Reading a Binder Against Rare Lipoprotein A, One Swap at a Time

The target is rare lipoprotein A from the bacterium Verrucomicrobiota, possibly a single domain of it.

Target sequence: MKTLLLWAAVFTTGMSSAFAAPPPSEGTASWYGEEHRGKLMANGKRFNPDKLTAASWFYPLGAKVRVAVKAPRAPRRSVLVTITDRGPAPELVRGGRIIDLAHAAFRYLAPPDSGLVGVTVEYAR

Starting binder sequence: MKKYKFDISSSPSLHGDFERIAADAEEAGDPEEFIENIELLFEEAVKRKSKDDVDWLKMMAELTAEENPEFKGLKEIAEKYYKEFYA

Computed backbone of the complex, before any changes:
Amino acid sequence: MKTLLLWAAVFTTGMSSAFAAPPPSEGTASWYGEEHRGKLMANGKRFNPDKLTAASWFYPLGAKVRVAVKAPRAPRRSVLVTITDRGPAPELVRGGRIIDLAHAAFRYLAPPDSGLVGVTVEYAR
Amino acid sequence: MKKYKFDISSSPSLHGDFERIAADAEEAGDPEEFIENIELLFEEAVKRKSKDDVDWLKMMAELTAEENPEFKGLKEIAEKYYKEFYA
């Protein structure tokens, strides 16, 4: 049985192939804030740290994803974000940083001064 | 000119085509089919003048090649088209 034996295989539409790795379901999240306000995002719009958006390489622009704190106990803190940009930097991605959240979105998961938080990421719809 | 397996020129998103190409090549057990068809996606992304598609394909091709040595040729393809696009 392939990767579809994860809990996601029963309750989500995640697709996987041995030839192309699926979007990683787990990793670390960081955030970016006011210092990036107004910078052009990959979707052609200007970044607003007060919106529930994120940068990722693993989802199409416009995708809605749920980012949840990796925790052994429910309920887990989570936030729904729209993918609007590309990032993190490739070397950080290779190190396991799979998503950068706008400041407003990160605050749903952890205090911003934490810098990083372990997360799961999956399509919301 | 390479033979197209399906018409990607009308596809609204190359992300779905990448996933379909990977699934089809895996079902056939054919790593060369995967590499050849991913090159067609790069050609389309450059033709569209789509910065996001080129950047995205480069990132995915590099990650795929790093995870599976059979697909090492994807790095060379990605470098070729990236240089062409940003030349």

Every structure and every outcome described here is computed; none has been measured.

Does swapping Glu19 to Tyr in the binder's first helix, along with Asp30 to Ser in the loop that follows, render the binder less effective at binding the target?

No, it is predicted to be more effective, and both swaps are carried forward. In the starting design, Glu19 has no steady contact with the target, whereas Tyr19 packs on the target's Ala20. Position 30 only grazes the target's Phe19, before and after. A likely reason for the gain is that an aromatic ring suits a small nonpolar neighbor better than a charged side chain does, though the two swaps arrive together and the credit can't be formally divided.

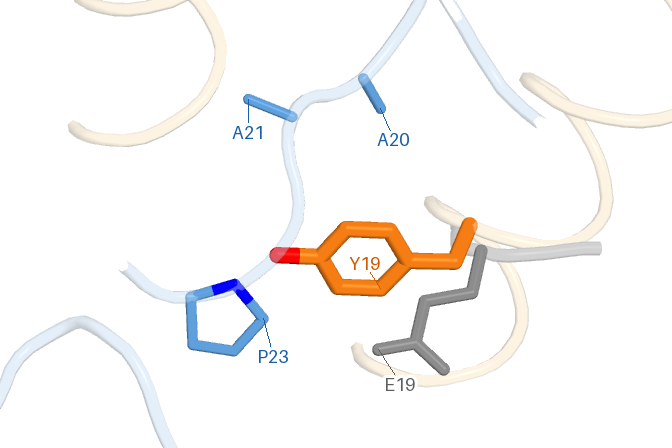
Glu19 to Tyr, with the old side chain in gray, the new one in orange and the target's Ala20, Ala21 and Pro23 in blue. Throughout, dashed lines are the polar contacts of just the one model drawn; the text counts only contacts that most of the models share.

How would His15 to Gln and Ala23 to Lys, both in helix 1, together with Phe71 to Leu in the loop near the binder's end, change the interaction with the target?

They are predicted to strengthen it, and the trio joins the incumbent. His15 packs on the target's Tyr59 and Pro60; Gln15 gives that up for a hydrogen bond to the target's Arg86. Leu71 still packs on the target's Phe19, as Phe71 did, and position 23 touches nothing steadily with either residue. The new polar contact with Arg86 may help, but these contacts don't show which swap matters most.

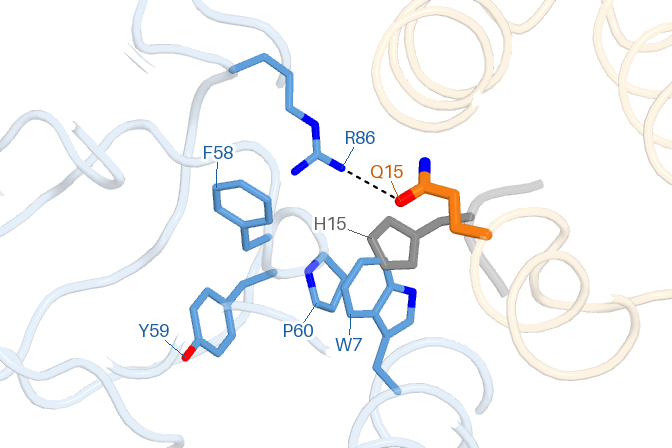
His15 to Gln, drawn with the target's Trp7, Phe58, Tyr59, Pro60 and Arg86.

If we introduced Gln15 to Phe in helix 1 and Thr64 to Ser in helix 3, should we expect the binder to improve?

No, the prediction is no meaningful change, so the incumbent stays as it was. Phe15 drops the hydrogen bond to the target's Arg86 and packs instead on the target's Phe58, Tyr59 and Pro60. Ser64 hydrogen-bonds to the backbone of the target's Phe19, which Thr64 only brushes. The pose shifts, and Ala22 loses its packing on Phe19. Perhaps the gains and losses roughly cancel.

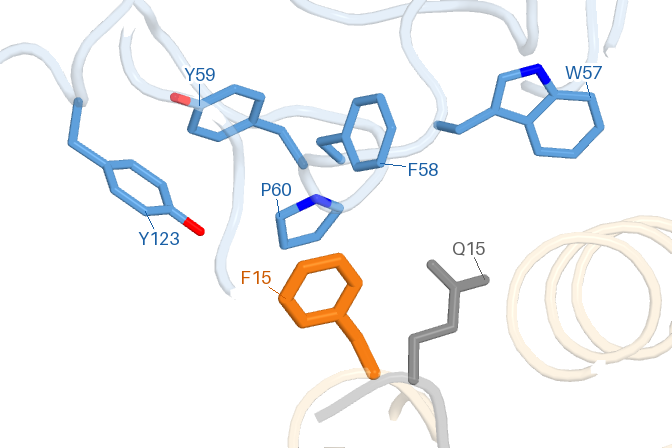
Gln15 to Phe, with the old binder laid onto the new pose and the target's Trp57, Phe58, Tyr59, Pro60 and Tyr123 drawn.

With respect to the target, would you kindly let me know whether the variant with Ala25 to Phe in helix 1, and Met59 to Trp and Glu66 to Ser in helix 3, is predicted to be an improvement on the incumbent?

No, it is predicted to be a large step backward, and the incumbent is kept. In the incumbent, Ala25 packs on the target's Phe19, Met59 packs on Trp57, Pro90 and Val93, and Glu66 forms a salt bridge with Arg94. The model can't settle on a reliable placement for the variant, so there are no new contacts to compare. One plausible factor is size: Phe and Trp are much bulkier than the residues they replace.

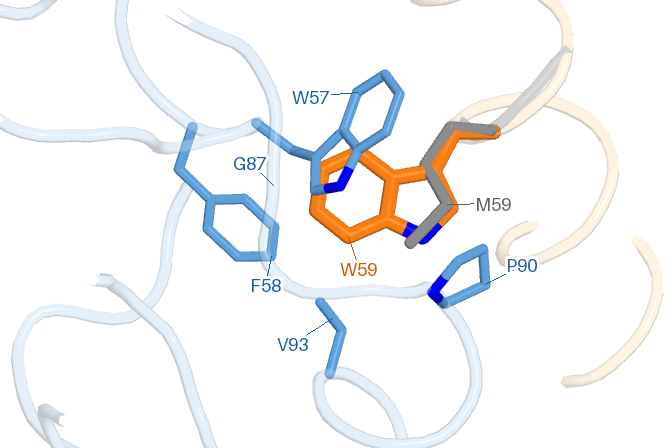
Met59 to Trp, with the variant laid onto the earlier design's pose and the target's Trp57, Phe58, Gly87, Pro90 and Val93 drawn.

What happens to affinity for the target when Ser13 to Asp and Phe18 to Leu, both in helix 1, are introduced into the binder?

Affinity is predicted to fall sharply, and neither swap is kept. Phe18 packs on the target's Ala20; Leu18 packs on the target's Phe19 instead. Position 13 makes no steady contact either way. The pose shifts, costing Pro31 and Leu71 their packing on Phe19 and Met60 its packing on the target's Phe58, while Pro31 lands on the target's Phe11. Leucine is smaller than phenylalanine and has no ring, which may leave this spot less well filled.

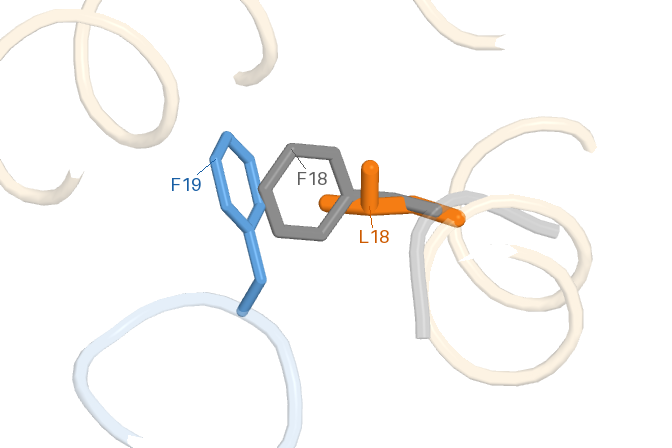
Phe18 to Leu, with the old binder laid onto the new pose and the target's Phe19 drawn.

Is the interaction with the target likely to be reinforced by Trp56 to Phe and Met60 to Lys, both in helix 3?

No, it is likely to be badly undermined, according to the prediction, and the incumbent stands. Trp56 packs on the target's Trp57 and hydrogen-bonds to its backbone, while Met60 packs on Trp57 and Phe58. No trustworthy pose emerges for the variant. Phenylalanine's side chain cannot hydrogen-bond as tryptophan's can, which may be part of the loss, though Lys60 changes the same neighborhood.

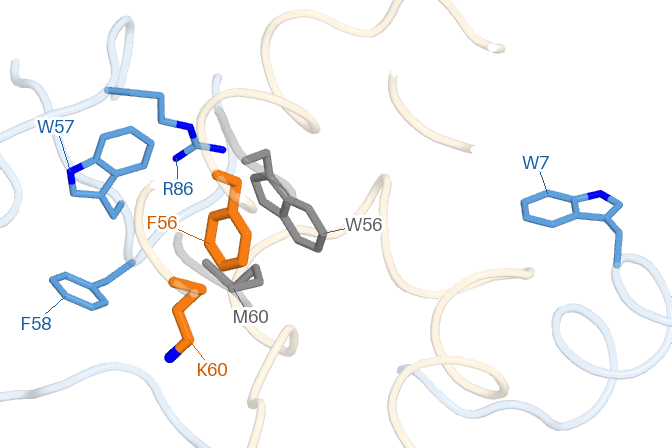
Trp56 to Phe and Met60 to Lys, drawn with the target's Trp7, Trp57, Phe58 and Arg86.

Does swapping Asp52 to Asn in helix 3 and Leu71 to Ile in the loop near the end render the binder less effective at binding the target?

Yes, far less effective by prediction, so the incumbent is unchanged. Asp52 packs on the target's Leu61 and forms a salt bridge with the target's Arg86. Asn52 turns to the target's Ala42, packing there and hydrogen-bonding to its backbone. Ile71 keeps the packing on Phe19. Asparagine has nearly aspartate's size but not its charge, so the lost salt bridge is a reasonable suspect.

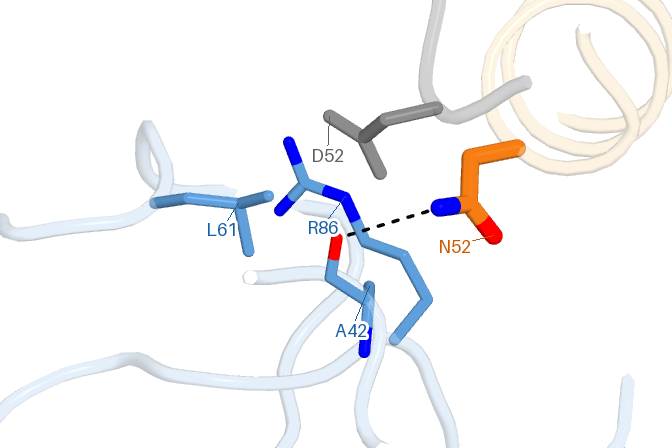
Asp52 to Asn, drawn with the target's Ala42, Leu61 and Arg86.

How would Ser13 to Asp and Tyr19 to Ser in helix 1, with Asn68 to Gly in the loop near the end, change the interaction with the target?

They are predicted to weaken it greatly, and the incumbent remains. Ser19 loses the packing on the target's Ala20, and Gly68 loses the light touch that Asn68 has on Ala18 and Phe19. Asp13 again contacts nothing steadily. As the pose shifts, Phe18 leaves Ala20, Glu26 and Pro31 leave Phe19, and Pro31 and Leu71 settle on the target's Trp7. Serine and glycine are small, and probably offer too little to hold the original arrangement.

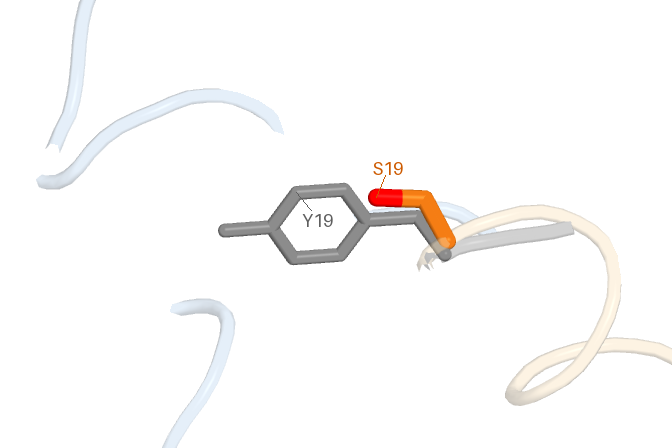
Tyr19 to Ser, with the old binder laid onto the new pose; no target residue is close enough to be drawn.

If we introduced Asp52 to Val and Glu66 to Arg, both in helix 3, plus Asn68 to Met in the nearby loop, should we expect the binder to improve?

No, expect a steep decline, on the model's prediction; the incumbent holds. Asp52 and Glu66 form salt bridges with the target's Arg86 and Arg94 respectively. The variant yields no dependable pose, but charge offers a likely reason: valine cannot pair with Arg86, and a binder arginine at 66 would repel Arg94.

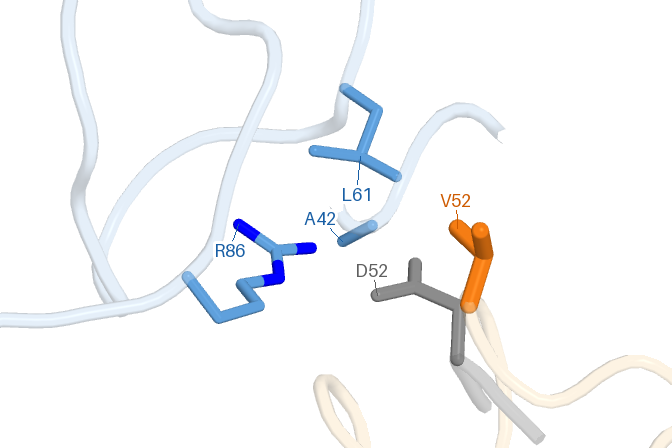
Asp52 to Val, drawn with the target's Ala42, Leu61 and Arg86.

With respect to the target, would you kindly let me know whether the variant with Gln15 to His and Asp17 to Glu in helix 1, and Ile38 to Tyr in helix 2, is predicted to be an improvement on the incumbent?

No, it is predicted to be a step backward, though not among the steepest, and the incumbent stays. His15 returns to packing on the target's Tyr59 and Pro60, giving up Gln15's hydrogen bond to Arg86. Positions 17 and 38 have no steady contact before or after. Met60 also loses its packing on Trp57 and Phe58. The contacts don't reveal which swap is responsible.

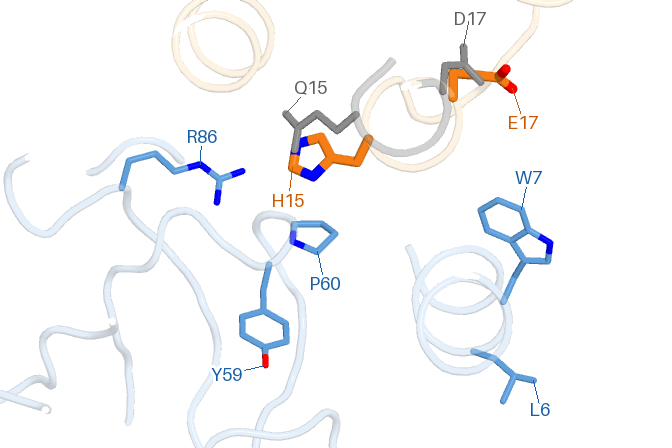
Gln15 to His and Asp17 to Glu, drawn with the target's Leu6, Trp7, Tyr59, Pro60 and Arg86.

What happens to affinity for the target when Tyr19 to Asn and Glu26 to His in helix 1, and Glu66 to Phe in helix 3, are introduced into the binder?

Affinity is predicted to drop a long way, and the incumbent is retained. Asn19 only skims the target's Ala20. His26 actually gains contacts, packing on the target's Ser17, Ala18 and Phe19 and hydrogen-bonding to the backbone of Ser17. Phe66 still packs on Arg94 but, being uncharged, cannot form the salt bridge; Glu62 loses its own salt bridge with Arg94 as the pose shifts. That loss of charge pairing may outweigh what His26 gains.

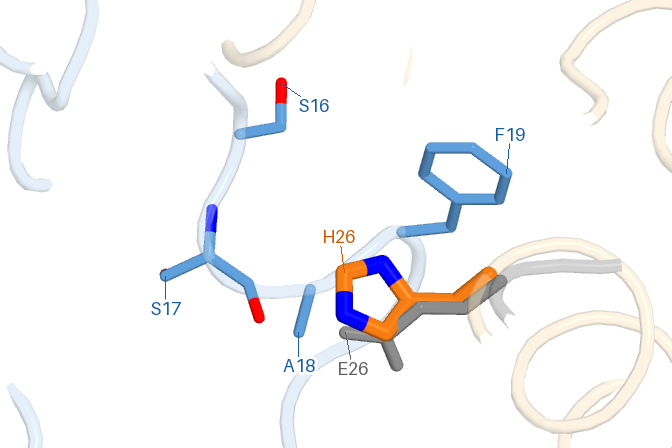
Glu26 to His, with the old binder laid onto the new pose and the target's Ser16, Ser17, Ala18 and Phe19 drawn.

Is the interaction with the target likely to be reinforced by Leu63 to Gln in helix 3 and Asn68 to Arg in the loop after it?

No, the prediction is that it is heavily undermined, and the incumbent carries on. Leu63 packs on the target's Phe58; Gln63 merely skirts Val93 and Arg94. Arg68 gains packing on Phe19 and a hydrogen bond to the backbone of Ala18. Elsewhere, Met60 leaves Trp57 and Phe58, and Glu62 loses its salt bridge with Arg94. Polar glutamine is probably a poorer partner for Phe58 than leucine.

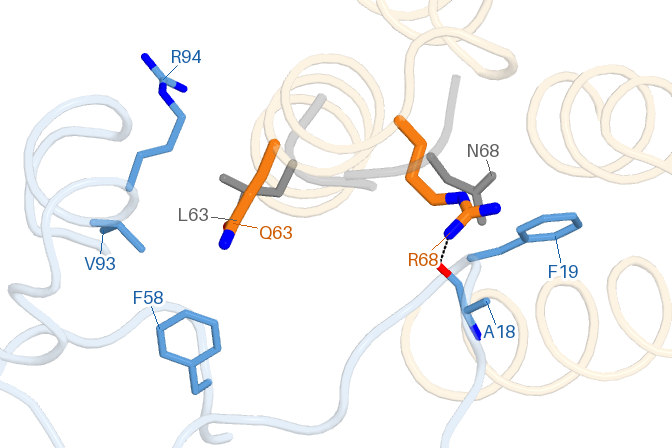
Asn68 to Arg and Leu63 to Gln, drawn with the target's Ala18, Phe19, Phe58, Val93 and Arg94.

Does swapping Ala22 to Ile and Glu26 to Met in helix 1, with Asn68 to Trp in the loop near the end, render the binder less effective at binding the target?

Yes, much less effective by prediction, and the incumbent survives intact. Ile22 leaves the target's Phe19 and Ala20 for Trp7, Met26 loses Phe19 altogether, and Trp68 packs on Leu4 and Trp7. In the shifted pose, Pro31 and Phe34 lose Phe19, and Phe18 loses Ala20. The larger nonpolar side chains may favor the target's Trp7 at the expense of the original contacts.

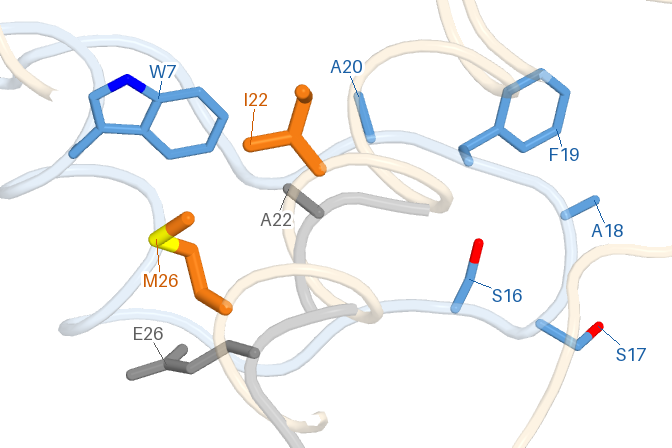
Glu26 to Met and Ala22 to Ile, drawn with the target's Trp7, Ser16, Ser17, Ala18, Phe19 and Ala20.

How would Met59 to Glu and Met60 to Pro, side by side in helix 3, change the interaction with the target?

They are predicted to weaken it severely, so the incumbent is kept. Met59 packs on the target's Trp57, Pro90 and Val93, and Met60 on Trp57 and Phe58. The variant has no pose solid enough to read. Proline tends to disrupt a helix when placed within one, which may well contribute, but Glu59 also replaces a nonpolar side chain with a charged one.

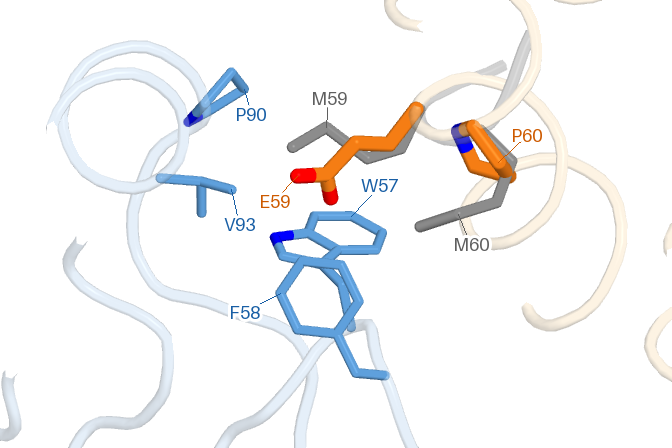
Met59 to Glu and Met60 to Pro, with the variant laid onto the earlier design's pose and the target's Trp57, Phe58, Pro90 and Val93 drawn.

If we introduced Pro12 to Ala and Gln15 to Phe in helix 1, plus Thr64 to Ser in helix 3, should we expect the binder to improve?

Yes, improvement is predicted, and all three swaps enter the incumbent. Phe15 packs on the target's Phe58, Tyr59 and Pro60, and Ser64 hydrogen-bonds to the backbone of Phe19. Those two swaps, tried earlier without the third on the same incumbent, made little difference, so Pro12 to Ala appears to tip the balance in their company. Ala12 packs on Pro60, and neighboring Ser11 now packs on Pro60 and Leu61 and hydrogen-bonds to Leu61's backbone. Alanine's smaller size may allow this closer fit, even though Met60 loses its packing on Trp57 and Phe58.

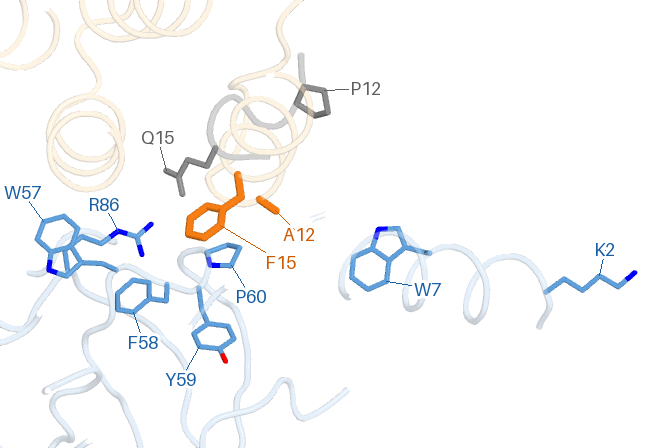
Gln15 to Phe and Pro12 to Ala, drawn with the target's Lys2, Trp7, Trp57, Phe58, Tyr59, Pro60 and Arg86.

With respect to the target, would you kindly let me know whether the variant with Ala25 to Glu in helix 1, Glu66 to Ala in helix 3 and Asn68 to Asp in the loop is predicted to be an improvement on the incumbent?

No, it is predicted to be a big step backward, and the incumbent stays. Ala25 packs on the target's Phe19, Glu66 pairs with Arg94, and Asn68 hydrogen-bonds to the backbone of Ala18. The variant's placement is too uncertain to compare. Losing the charge opposite Arg94 is one likely cost.

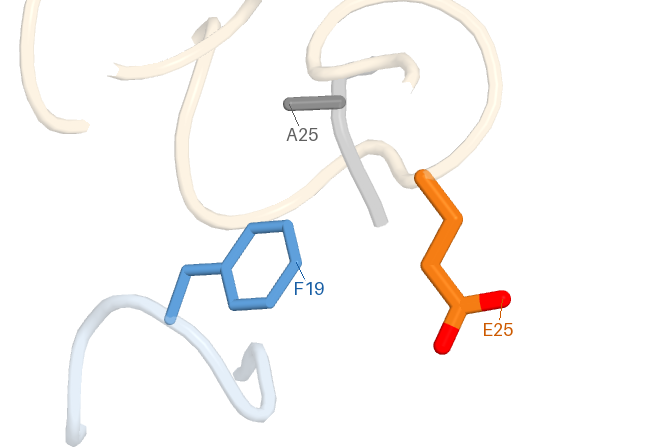
Ala25 to Glu, with the variant laid onto the earlier design's pose and the target's Phe19 drawn.

The best design overall is therefore the one that gained Ala12, Phe15 and Ser64, and it is predicted to be far better than the starting binder.

Final binder sequence: MKKYKFDISSSASLFGDFYRIAKDAEEAGSPEEFIENIELLFEEAVKRKSKDDVDWLKMMAELSAEENPELKGLKEIAEKYYKEFYA

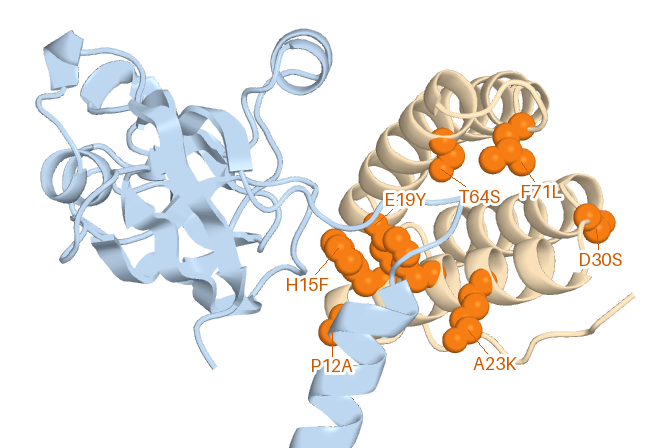
The whole final complex, with the target in pale blue, the binder in pale orange and the side chains that differ from the start as orange spheres.

What does this target want from a binder? The predictions favor three kinds of contact. First, acidic residues facing its arginines: Asp52 for Arg86, and Glu62 and Glu66 for Arg94. Every replacement tried at 52 or 66 ranks far worse, though always alongside other swaps. Second, nonpolar and aromatic side chains along the stretch from Trp57 to Leu61: Phe15, Trp56, Met59 and Leu63, with small Ala12 beside Pro60. Phe15 shows its benefit only together with Ala12. Third, a snug fit around Ala18, Phe19 and Ala20: Phe18 and Tyr19 on Ala20, small Ala25 on Phe19, and Pro31, Phe34 and Leu71 also on Phe19, with Ser64 and Asn68 hydrogen-bonding to the backbone there.

The predictions advise against removing or reversing the acidic charges, putting bulk or charge at 25, enlarging 22, shrinking 19, or placing proline or charge at Met59 and Met60. Asn68 is best left alone, since every substitute tried there accompanies a large drop, but none was tested by itself. Finally, new contacts are no guarantee: His26 and Arg68 both gain some in variants predicted to be far worse.